The target was a GIY-YIG nuclease family protein from Hyphomicrobiales.

Target sequence: MYSKILNAPGELYLGSDRQTAIAQGGRHFRSAAKAVAFAMEHAAPVSLRGAMLRVGGQTFERKQIIHLHEAMVDGALDH

Starting minibinder sequence: SKKKIKERIKAIKEYLKDGEEDYLKKKKAYDEKLEKMDKEGFKDPEEARRVAKGRLDLTGKRFALQDELEQLEEALQ

Predicted structure:
Amino acid sequence: MYSKILNAPGELYLGSDRQTAIAQGGRHFRSAAKAVAFAMEHAAPVSLRGAMLRVGGQTFERKQIIHLHEAMVDGALDH
Amino acid sequence: SKKKIKERIKAIKEYLKDGEEDYLKKKKAYDEKLEKMDKEGFKDPEEARRVAKGRLDLTGKRFALQDELEQLEEALQ
């Protein structure tokens, strides 16, 4: 399940609140895995407060992005 | 063509290497400013948004080039 989501293209919105994140425009990533890695490893914490990731019509908020990142790490260990 | 792929790889690597020190200085400056503003409670929200966006754009540009480099190197495999 998560592997299909993580391999699909994603658009990531970052900002201090949801309205700011949307107003700043989406950042396109060729895979949601790249978007999640950017958010968790390369964005300042304040920019995660309003984070939203769109993948295949689904919307993932900050807590869900953190869970996706945890699944990426667990998935790498599980092979 | 593989020749053009190799030329683009070289150009990206040189750009990232040549700009690394300046990038790290800018990123550190953004991080320090955001930390100070956070400790003060983000009292000027418009400036906080500008600084946070500038930091995102800085790291986003390098992340995108690193991702392109990965794609190009995979294309040579």

Every structure and binding outcome described here was computed rather than measured.

## Trial 1: positions 56 and 71

The mutations p.Leu56Tyr and p.Gln71Leu both fell in the binder's second helix. Leu56 had nestled among target Leu14, Phe38, Ala43 and Ser47, while Gln71 lay against target Arg30. The pair was predicted to destabilize the complex severely, and no reliable binding arrangement emerged. Tyrosine may have been too bulky for leucine's largely nonpolar pocket, although the two effects were not separated.

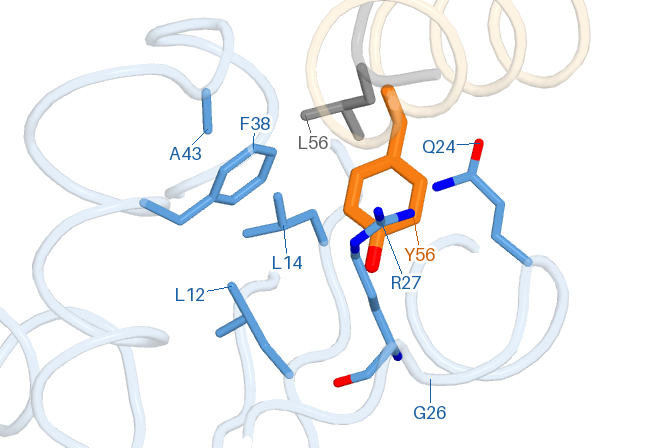
The p.Leu56Tyr site, with the old side chain gray, the new one orange and target residues blue, including Leu14, Phe38 and Ala43. Dashes in these pictures mark polar contacts in a single prediction; the text follows the consensus of the predictions, so the two can differ.

## Trial 2: position 34

In the first helix, p.Leu34Ile altered a residue that only grazed target Ala44 and Val46. Predicted binding was essentially unchanged, and the parent sequence was kept. Isoleucine brushed the same residues, suggesting that this edge of the interface was loose enough for either shape.

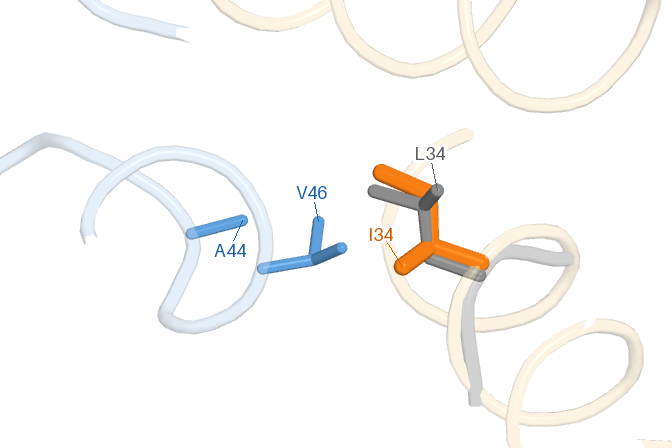
The p.Leu34Ile site beside target Ala44 and Val46.

## Trial 3: position 63

The mutation p.Phe63Lys replaced a second-helix ring that rested against target Phe29, Lys34, Phe38 and His42. The calculation strongly disfavored it and could not place the binder with confidence. Lysine probably failed to fill this aromatic patch, and it would also have brought a positive charge near target Lys34.

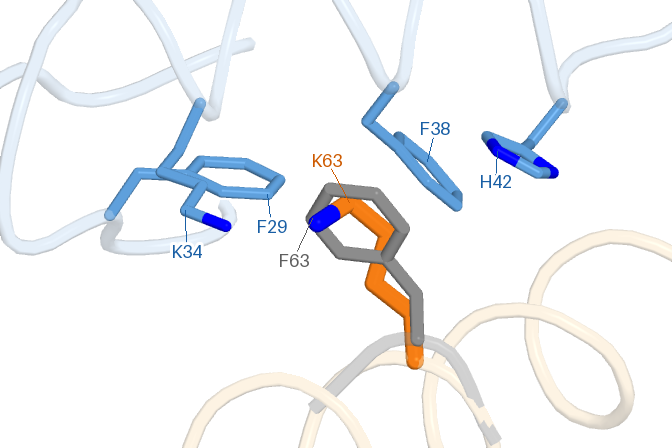
The p.Phe63Lys variant laid onto the earlier pose, with target Phe29, Lys34, Phe38 and His42.

## Trial 4: position 56

With p.Leu56Ile, the leucine touching target Leu14, Phe38, Ala43 and Ser47 became its isomer. This variant was far less likely to bind, by the model, and had no dependable placement. Isoleucine is similarly hydrophobic but branches closer to the backbone, so the pocket appeared to select for shape as well.

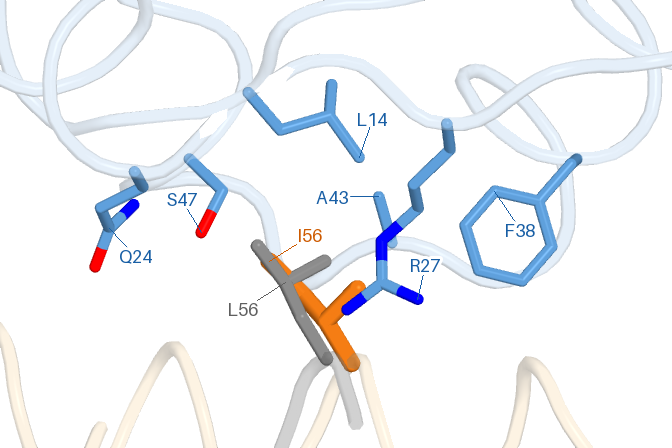
The p.Leu56Ile site among target Leu14, Phe38, Ala43 and Ser47.

## Trial 5: position 60

The mutation p.Gly60Gln added a side chain to the second helix, where glycine had made only slight contact with target Phe38. It was predicted to strengthen binding and entered the parent sequence. Gln60 hydrogen-bonded to target Arg27 and lay against that residue, Phe29 and Phe38, while binder Leu56 also gained contact with Arg27. Glutamine likely helped by filling vacant space while offering the arginine a polar partner.

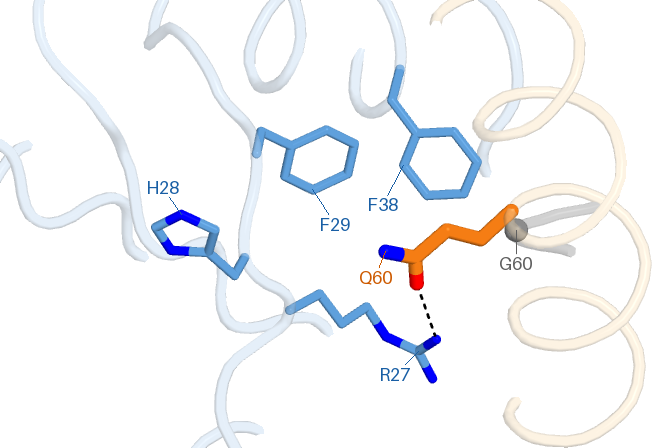
The p.Gly60Gln site with target Arg27, His28, Phe29 and Phe38.

## Trial 6: position 67

Further along that helix, p.Asp67Glu lengthened an acid that formed salt bridges with target Arg30 and Lys34. Although it preserved the charge, it was predicted to weaken binding greatly. Glu67 still touched Lys34 but made neither bridge, and a new hydrogen bond from binder Gln71 to target Arg30 did not compensate. The extra methylene probably carried the carboxylate out of position.

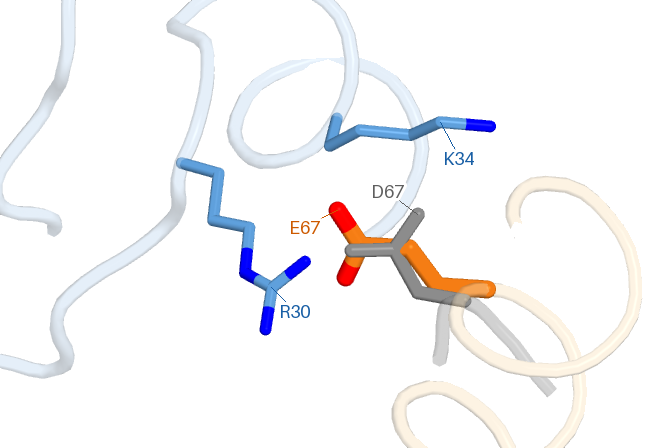
The p.Asp67Glu site facing target Arg30 and Lys34.

## Trial 7: position 60

The mutation p.Gln60Met replaced the glutamine that hydrogen-bonded to target Arg27 and touched target Phe29 and Phe38. It was heavily disfavored by the calculation. Methionine kept the same neighbors without the hydrogen bond, and binder Leu56 lost contact with target Ser47. Glutamine's advantage therefore seemed to depend on its amide, beyond simply occupying space.

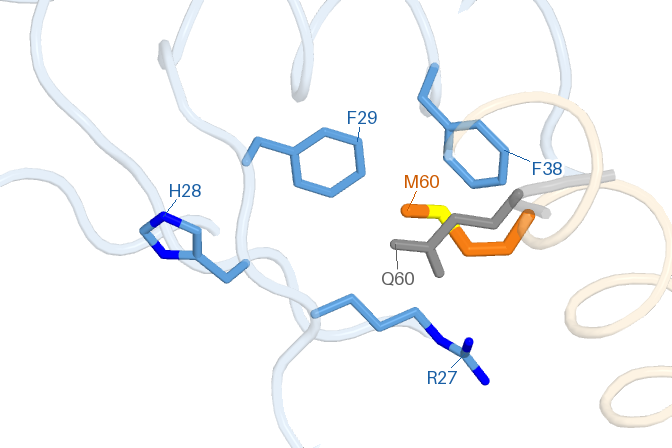
The p.Gln60Met site near target Arg27, Phe29 and Phe38.

## Trial 8: positions 42 and 55

This trial combined p.Phe42Leu in the binder's loop with p.Arg55Thr in its second helix. Phe42 had touched target Val46, while Arg55 had hydrogen-bonded to the backbone of target His42 and leaned on Ala44. Together the mutations were predicted to boost binding, and both joined the parent sequence.

Leu42 only skimmed target Ser16, Val46 and Arg49, and Thr55 made no lasting contact. Elsewhere, binder Lys27 hydrogen-bonded to the target His42 backbone, binder Asp38 met target Val46, and the backbone of binder Arg49 bonded to target Gln24, though binder Leu56 lost target Ser47. The benefit may have come from this resettling, and neither mutation could be credited alone.

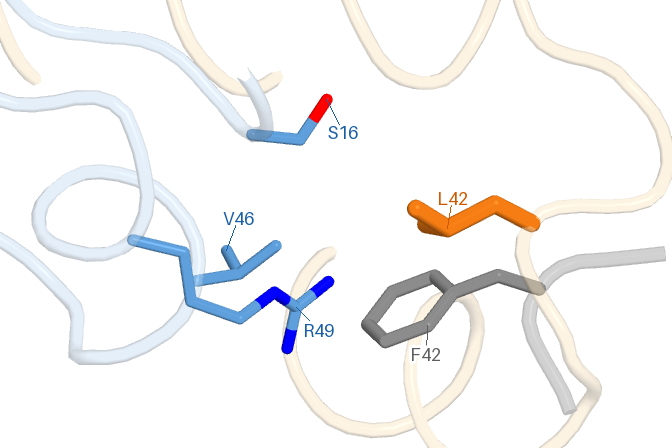
The p.Phe42Leu site with target Ser16, Val46 and Arg49.

## Trial 9: positions 31, 38 and 52

The first-helix mutations p.Asp31Met and p.Asp38Glu came with p.Ala52Ser in the second helix. Asp31 and Ala52 had lightly brushed target Ala44 and Ser47, respectively, while Asp38 touched target Val46 and formed a salt bridge with target Arg49. The set was predicted to diminish binding sharply.

Met31 rested on Ala44, Glu38 kept the bridge and Ser52 hydrogen-bonded to Ser47. Binder Lys27 traded its bond to the target His42 backbone for one to the side chain, and binder Thr59 lost target Phe38. These contacts did not readily explain so large a setback.

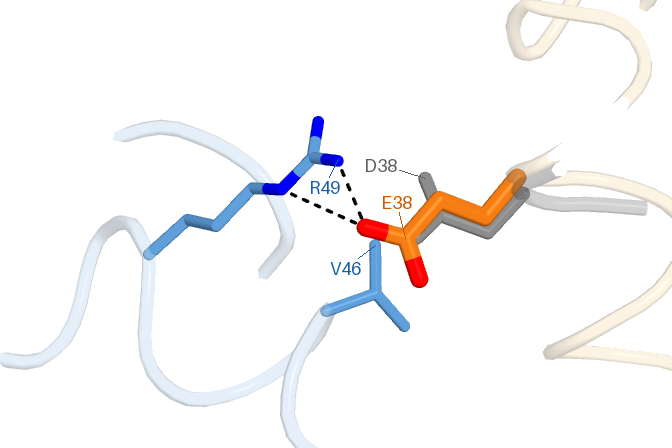
The p.Asp38Glu site beside target Val46 and Arg49.

## Trial 10: positions 27, 60 and 67

Here p.Lys27His, p.Gln60Phe and p.Asp67Trp were made together. Lys27, in the first helix, had bonded to the target His42 backbone, Gln60 to target Arg27, and Asp67 to target Arg30 and Lys34. By the model, the variant was much less likely to bind, and its position was uncertain. Exchanging these polar side chains for rings plausibly cost both hydrogen bonds and charge pairing.

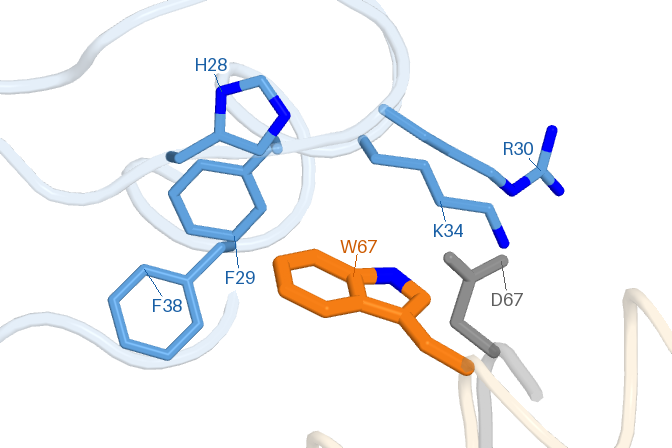
The p.Asp67Trp site laid onto the earlier pose, with target residues including Arg30 and Lys34.

## Trial 11: positions 38, 49 and 70

This trial made p.Asp38Asn, p.Arg49Tyr and p.Glu70Asn. Binder Asp38 had paired with target Arg49. In the second helix, the binder's own Arg49 had contacted target Thr20 and Gln24, and Glu70 had paired with target Lys34. The calculation strongly disfavored the combination and yielded no trustworthy complex. Neutralizing the acids was a likely cause, since asparagine cannot form salt bridges, but tyrosine could also have contributed.

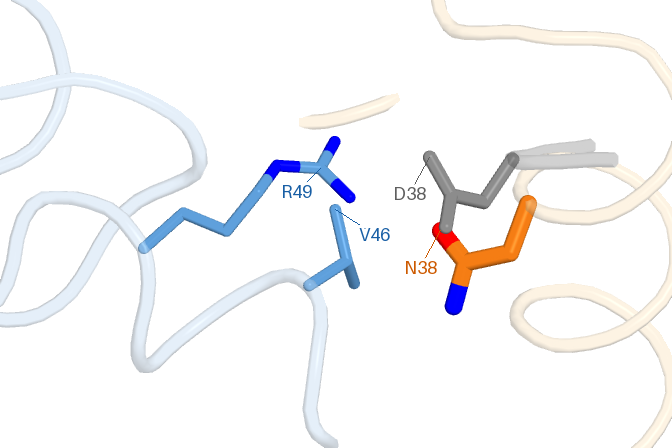
The p.Asp38Asn site laid onto the earlier pose, with target Val46 and Arg49.

## Trial 12: positions 56 and 67

The mutations p.Leu56Phe and p.Asp67Glu changed the leucine surrounded by target Leu14, Arg27, Phe38 and Ala43 and the aspartate bridging target Arg30 and Lys34. They were predicted to destabilize the complex greatly, leaving the binding arrangement unresolved. Glu67 had already fared badly alone, so any added harm from phenylalanine remained uncertain.

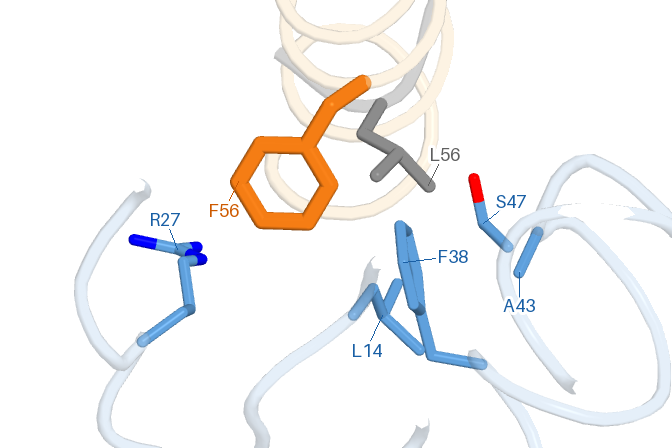
The p.Leu56Phe site among target Leu14, Arg27, Phe38, Ala43 and Ser47.

## Trial 13: position 38

This time p.Asp38Glu was made alone, extending the acid that touched target Val46 and paired with target Arg49. Binding was predicted to weaken markedly. The salt bridge survived, but the Val46 contact disappeared, as did the hydrogen bonds from binder Lys27 to target His42 and from the binder Arg49 backbone to target Gln24. Accommodating a longer acid may have shifted the binder, which could also help explain trial 9.

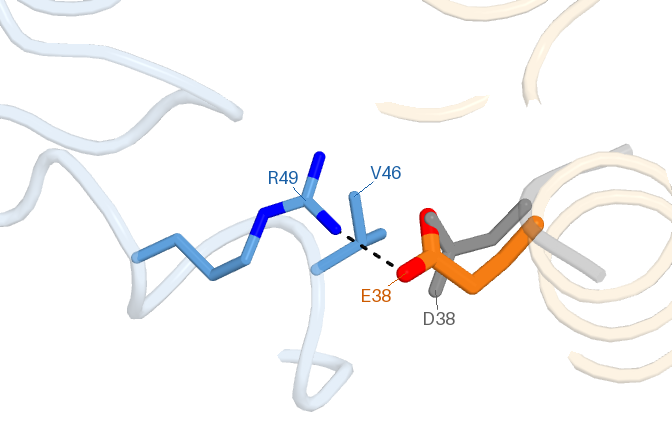
The p.Asp38Glu site with target Val46 and Arg49.

## Trial 14: positions 38, 56 and 60

The mutations were p.Asp38Val, p.Leu56Lys and p.Gln60Trp. Asp38 had paired with target Arg49, Leu56 had filled the pocket by target Leu14 and Phe38, and Gln60 had bonded to target Arg27. The variant was far less likely to bind, by the model, and could not be positioned reliably. A lost salt bridge, a buried charge and an oversized ring were all possible causes.

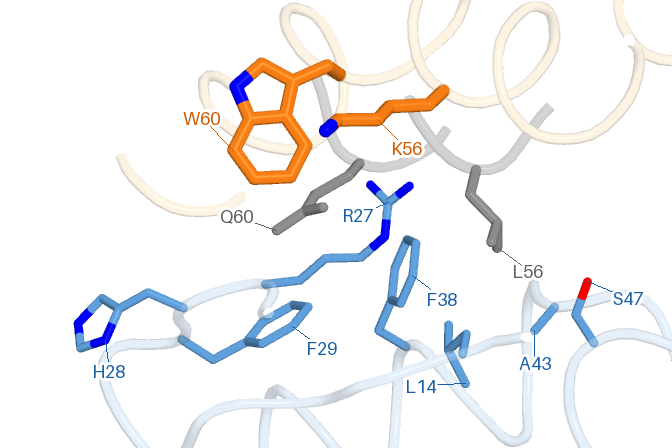
The p.Gln60Trp and p.Leu56Lys sites laid onto the earlier pose, with target residues including Leu14, Arg27 and Phe38.

## Trial 15: position 49

The mutation p.Arg49Ala shortened a binder residue that touched target Thr20 and hydrogen-bonded through its backbone to target Gln24. The calculation showed no clear preference, so the parent sequence kept arginine. Alanine lost the Thr20 contact but retained the backbone bond, implying that the long side chain contributed little.

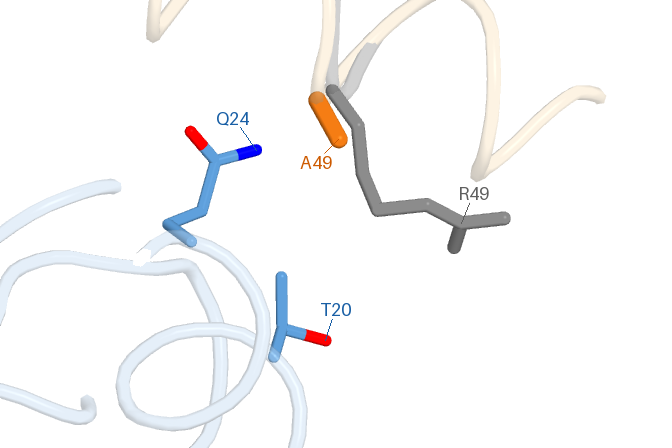
The p.Arg49Ala site near target Thr20 and Gln24.

## Trial 16: positions 32, 55 and 60

Here p.Glu32Lys in the first helix accompanied the reversions p.Thr55Arg and p.Gln60Gly. Neither Glu32 nor Thr55 had a persistent target contact, whereas Gln60 engaged target Arg27, Phe29 and Phe38. The combination was predicted to diminish binding greatly.

Lys32 made no lasting contact, and Gly60 only grazed target Phe38. Arg55 touched target Ala44 and, along with binder Thr59, bonded to the target His42 backbone in place of binder Lys27. Binder Leu56 regained target Ser47, but binder Asp38 lost target Val46 and its salt bridge with target Arg49. Losing that bridge along with the Gln60 contacts probably outweighed the gains.

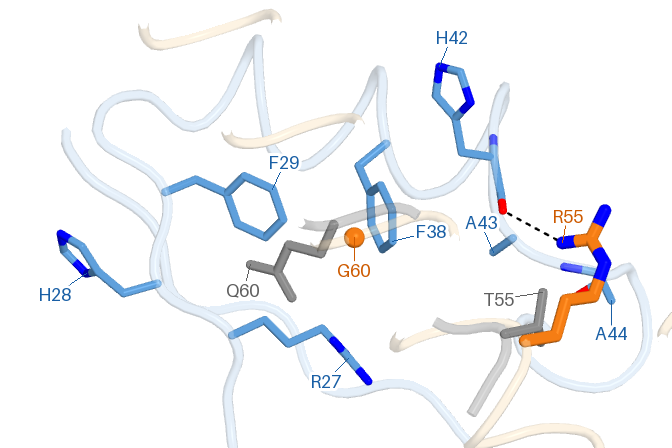
The p.Gln60Gly and p.Thr55Arg sites with target residues including Arg27, Phe38, His42 and Ala44.

## Trial 17: positions 49, 55 and 60

This trial joined p.Arg49Ala, p.Thr55Gln and p.Gln60Gly. Binder Arg49 had contacted target Thr20 and Gln24, Thr55 had lacked a steady partner, and Gln60 had met target Arg27, Phe29 and Phe38. The set was predicted to stabilize the complex, and the variant became the parent sequence.

Gln55 hydrogen-bonded to the backbones of target His42 and Ala44 and lay against Ala44. Ala49 kept the backbone bond to Gln24, while Gly60 scarcely reached Phe38. Binder Leu42 and Leu56 gained contact with target Val46 and Ser47, respectively, although binder Lys27 and Thr59 lost contacts with target His42, and binder Asp38 with Val46. An amide can both donate and accept hydrogen bonds, which may have suited Gln55 to this target loop, but no variant isolated its effect.

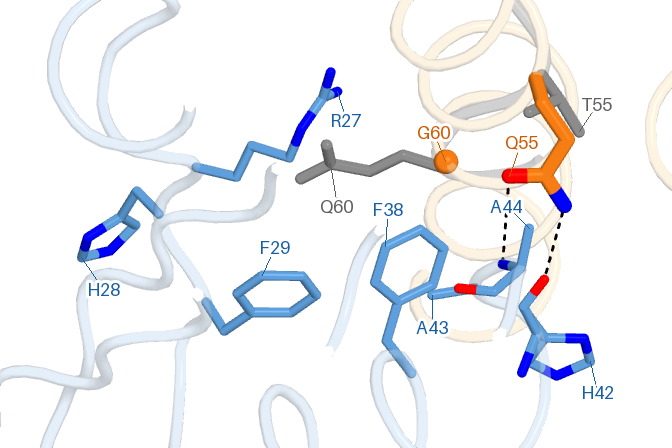
The p.Gln60Gly and p.Thr55Gln sites with target residues including Arg27, Phe38, His42 and Ala44.

## Trial 18: position 63

The mutation p.Phe63Arg replaced the ring seated against target Phe29, Lys34, Phe38 and His42. It was strongly disfavored by the calculation. The binder adopted a different pose, in which Arg63 only brushed target His67 and Glu70. As with lysine, a flexible cation seemed a poor substitute in this aromatic patch.

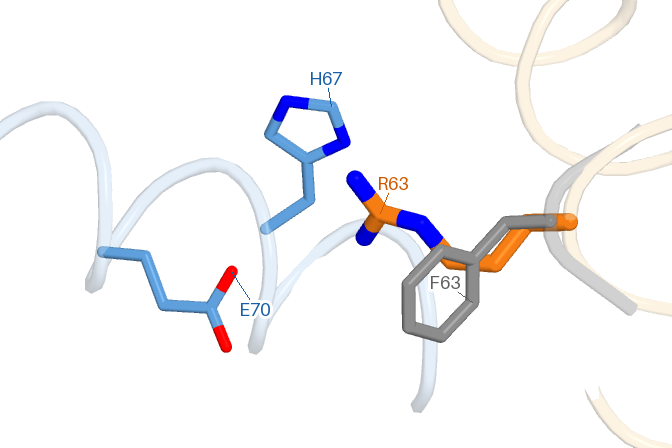
The p.Phe63Arg site with the old binder laid onto the new pose, near target His67 and Glu70.

## What the predictions favored

The best design came from trial 17 and was predicted to bind far better than the starting sequence. Its net mutations were p.Phe42Leu, p.Arg49Ala and p.Arg55Gln.

Final sequence: SKKKIKERIKAIKEYLKDGEEDYLKKKKAYDEKLEKMDKEGLKDPEEAARVAKGQLDLTGKRFALQDELEQLEEALQ

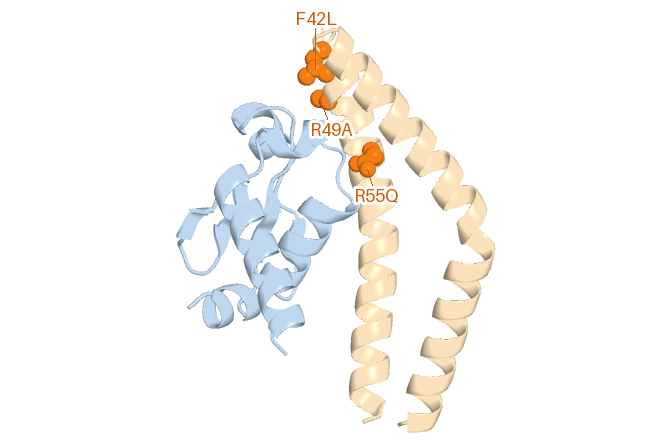
The whole final complex, with the target pale blue, the binder pale orange and the side chains that differ from the start as orange spheres.

The binder's second helix carried most of the modelled interface. At its center, the predictions favored leucine at 56, in the pocket formed by target Leu14, Phe38 and Ala43, and phenylalanine at 63, against target Phe29, Phe38 and His42. Around them, binder acids met target bases: Asp38 with Arg49, Asp57 with Arg27, Asp67 with Arg30 and Lys34, and Glu70 with Lys34. Aspartate was clearly preferred to glutamate at 38 and 67, whereas Asp57 was never varied and Glu70 never alone.

The favored designs also placed a glutamine within reach of polar target groups, either at 60 beside Arg27 or, in the best combination, at 55 beside the backbone of His42 and Ala44. The two glutamines were never tested together. Binder position 34 tolerated isoleucine, and position 49 tolerated alanine.

The changes to avoid, by these predictions, were a positive charge at 63, longer acids at 38 or 67, methionine in place of glutamine at 60, and isoleucine at 56, where larger or charged residues also fared badly in combinations. Against this target, preserving charge or hydrophobicity was often insufficient unless the side chain's length and shape also fitted.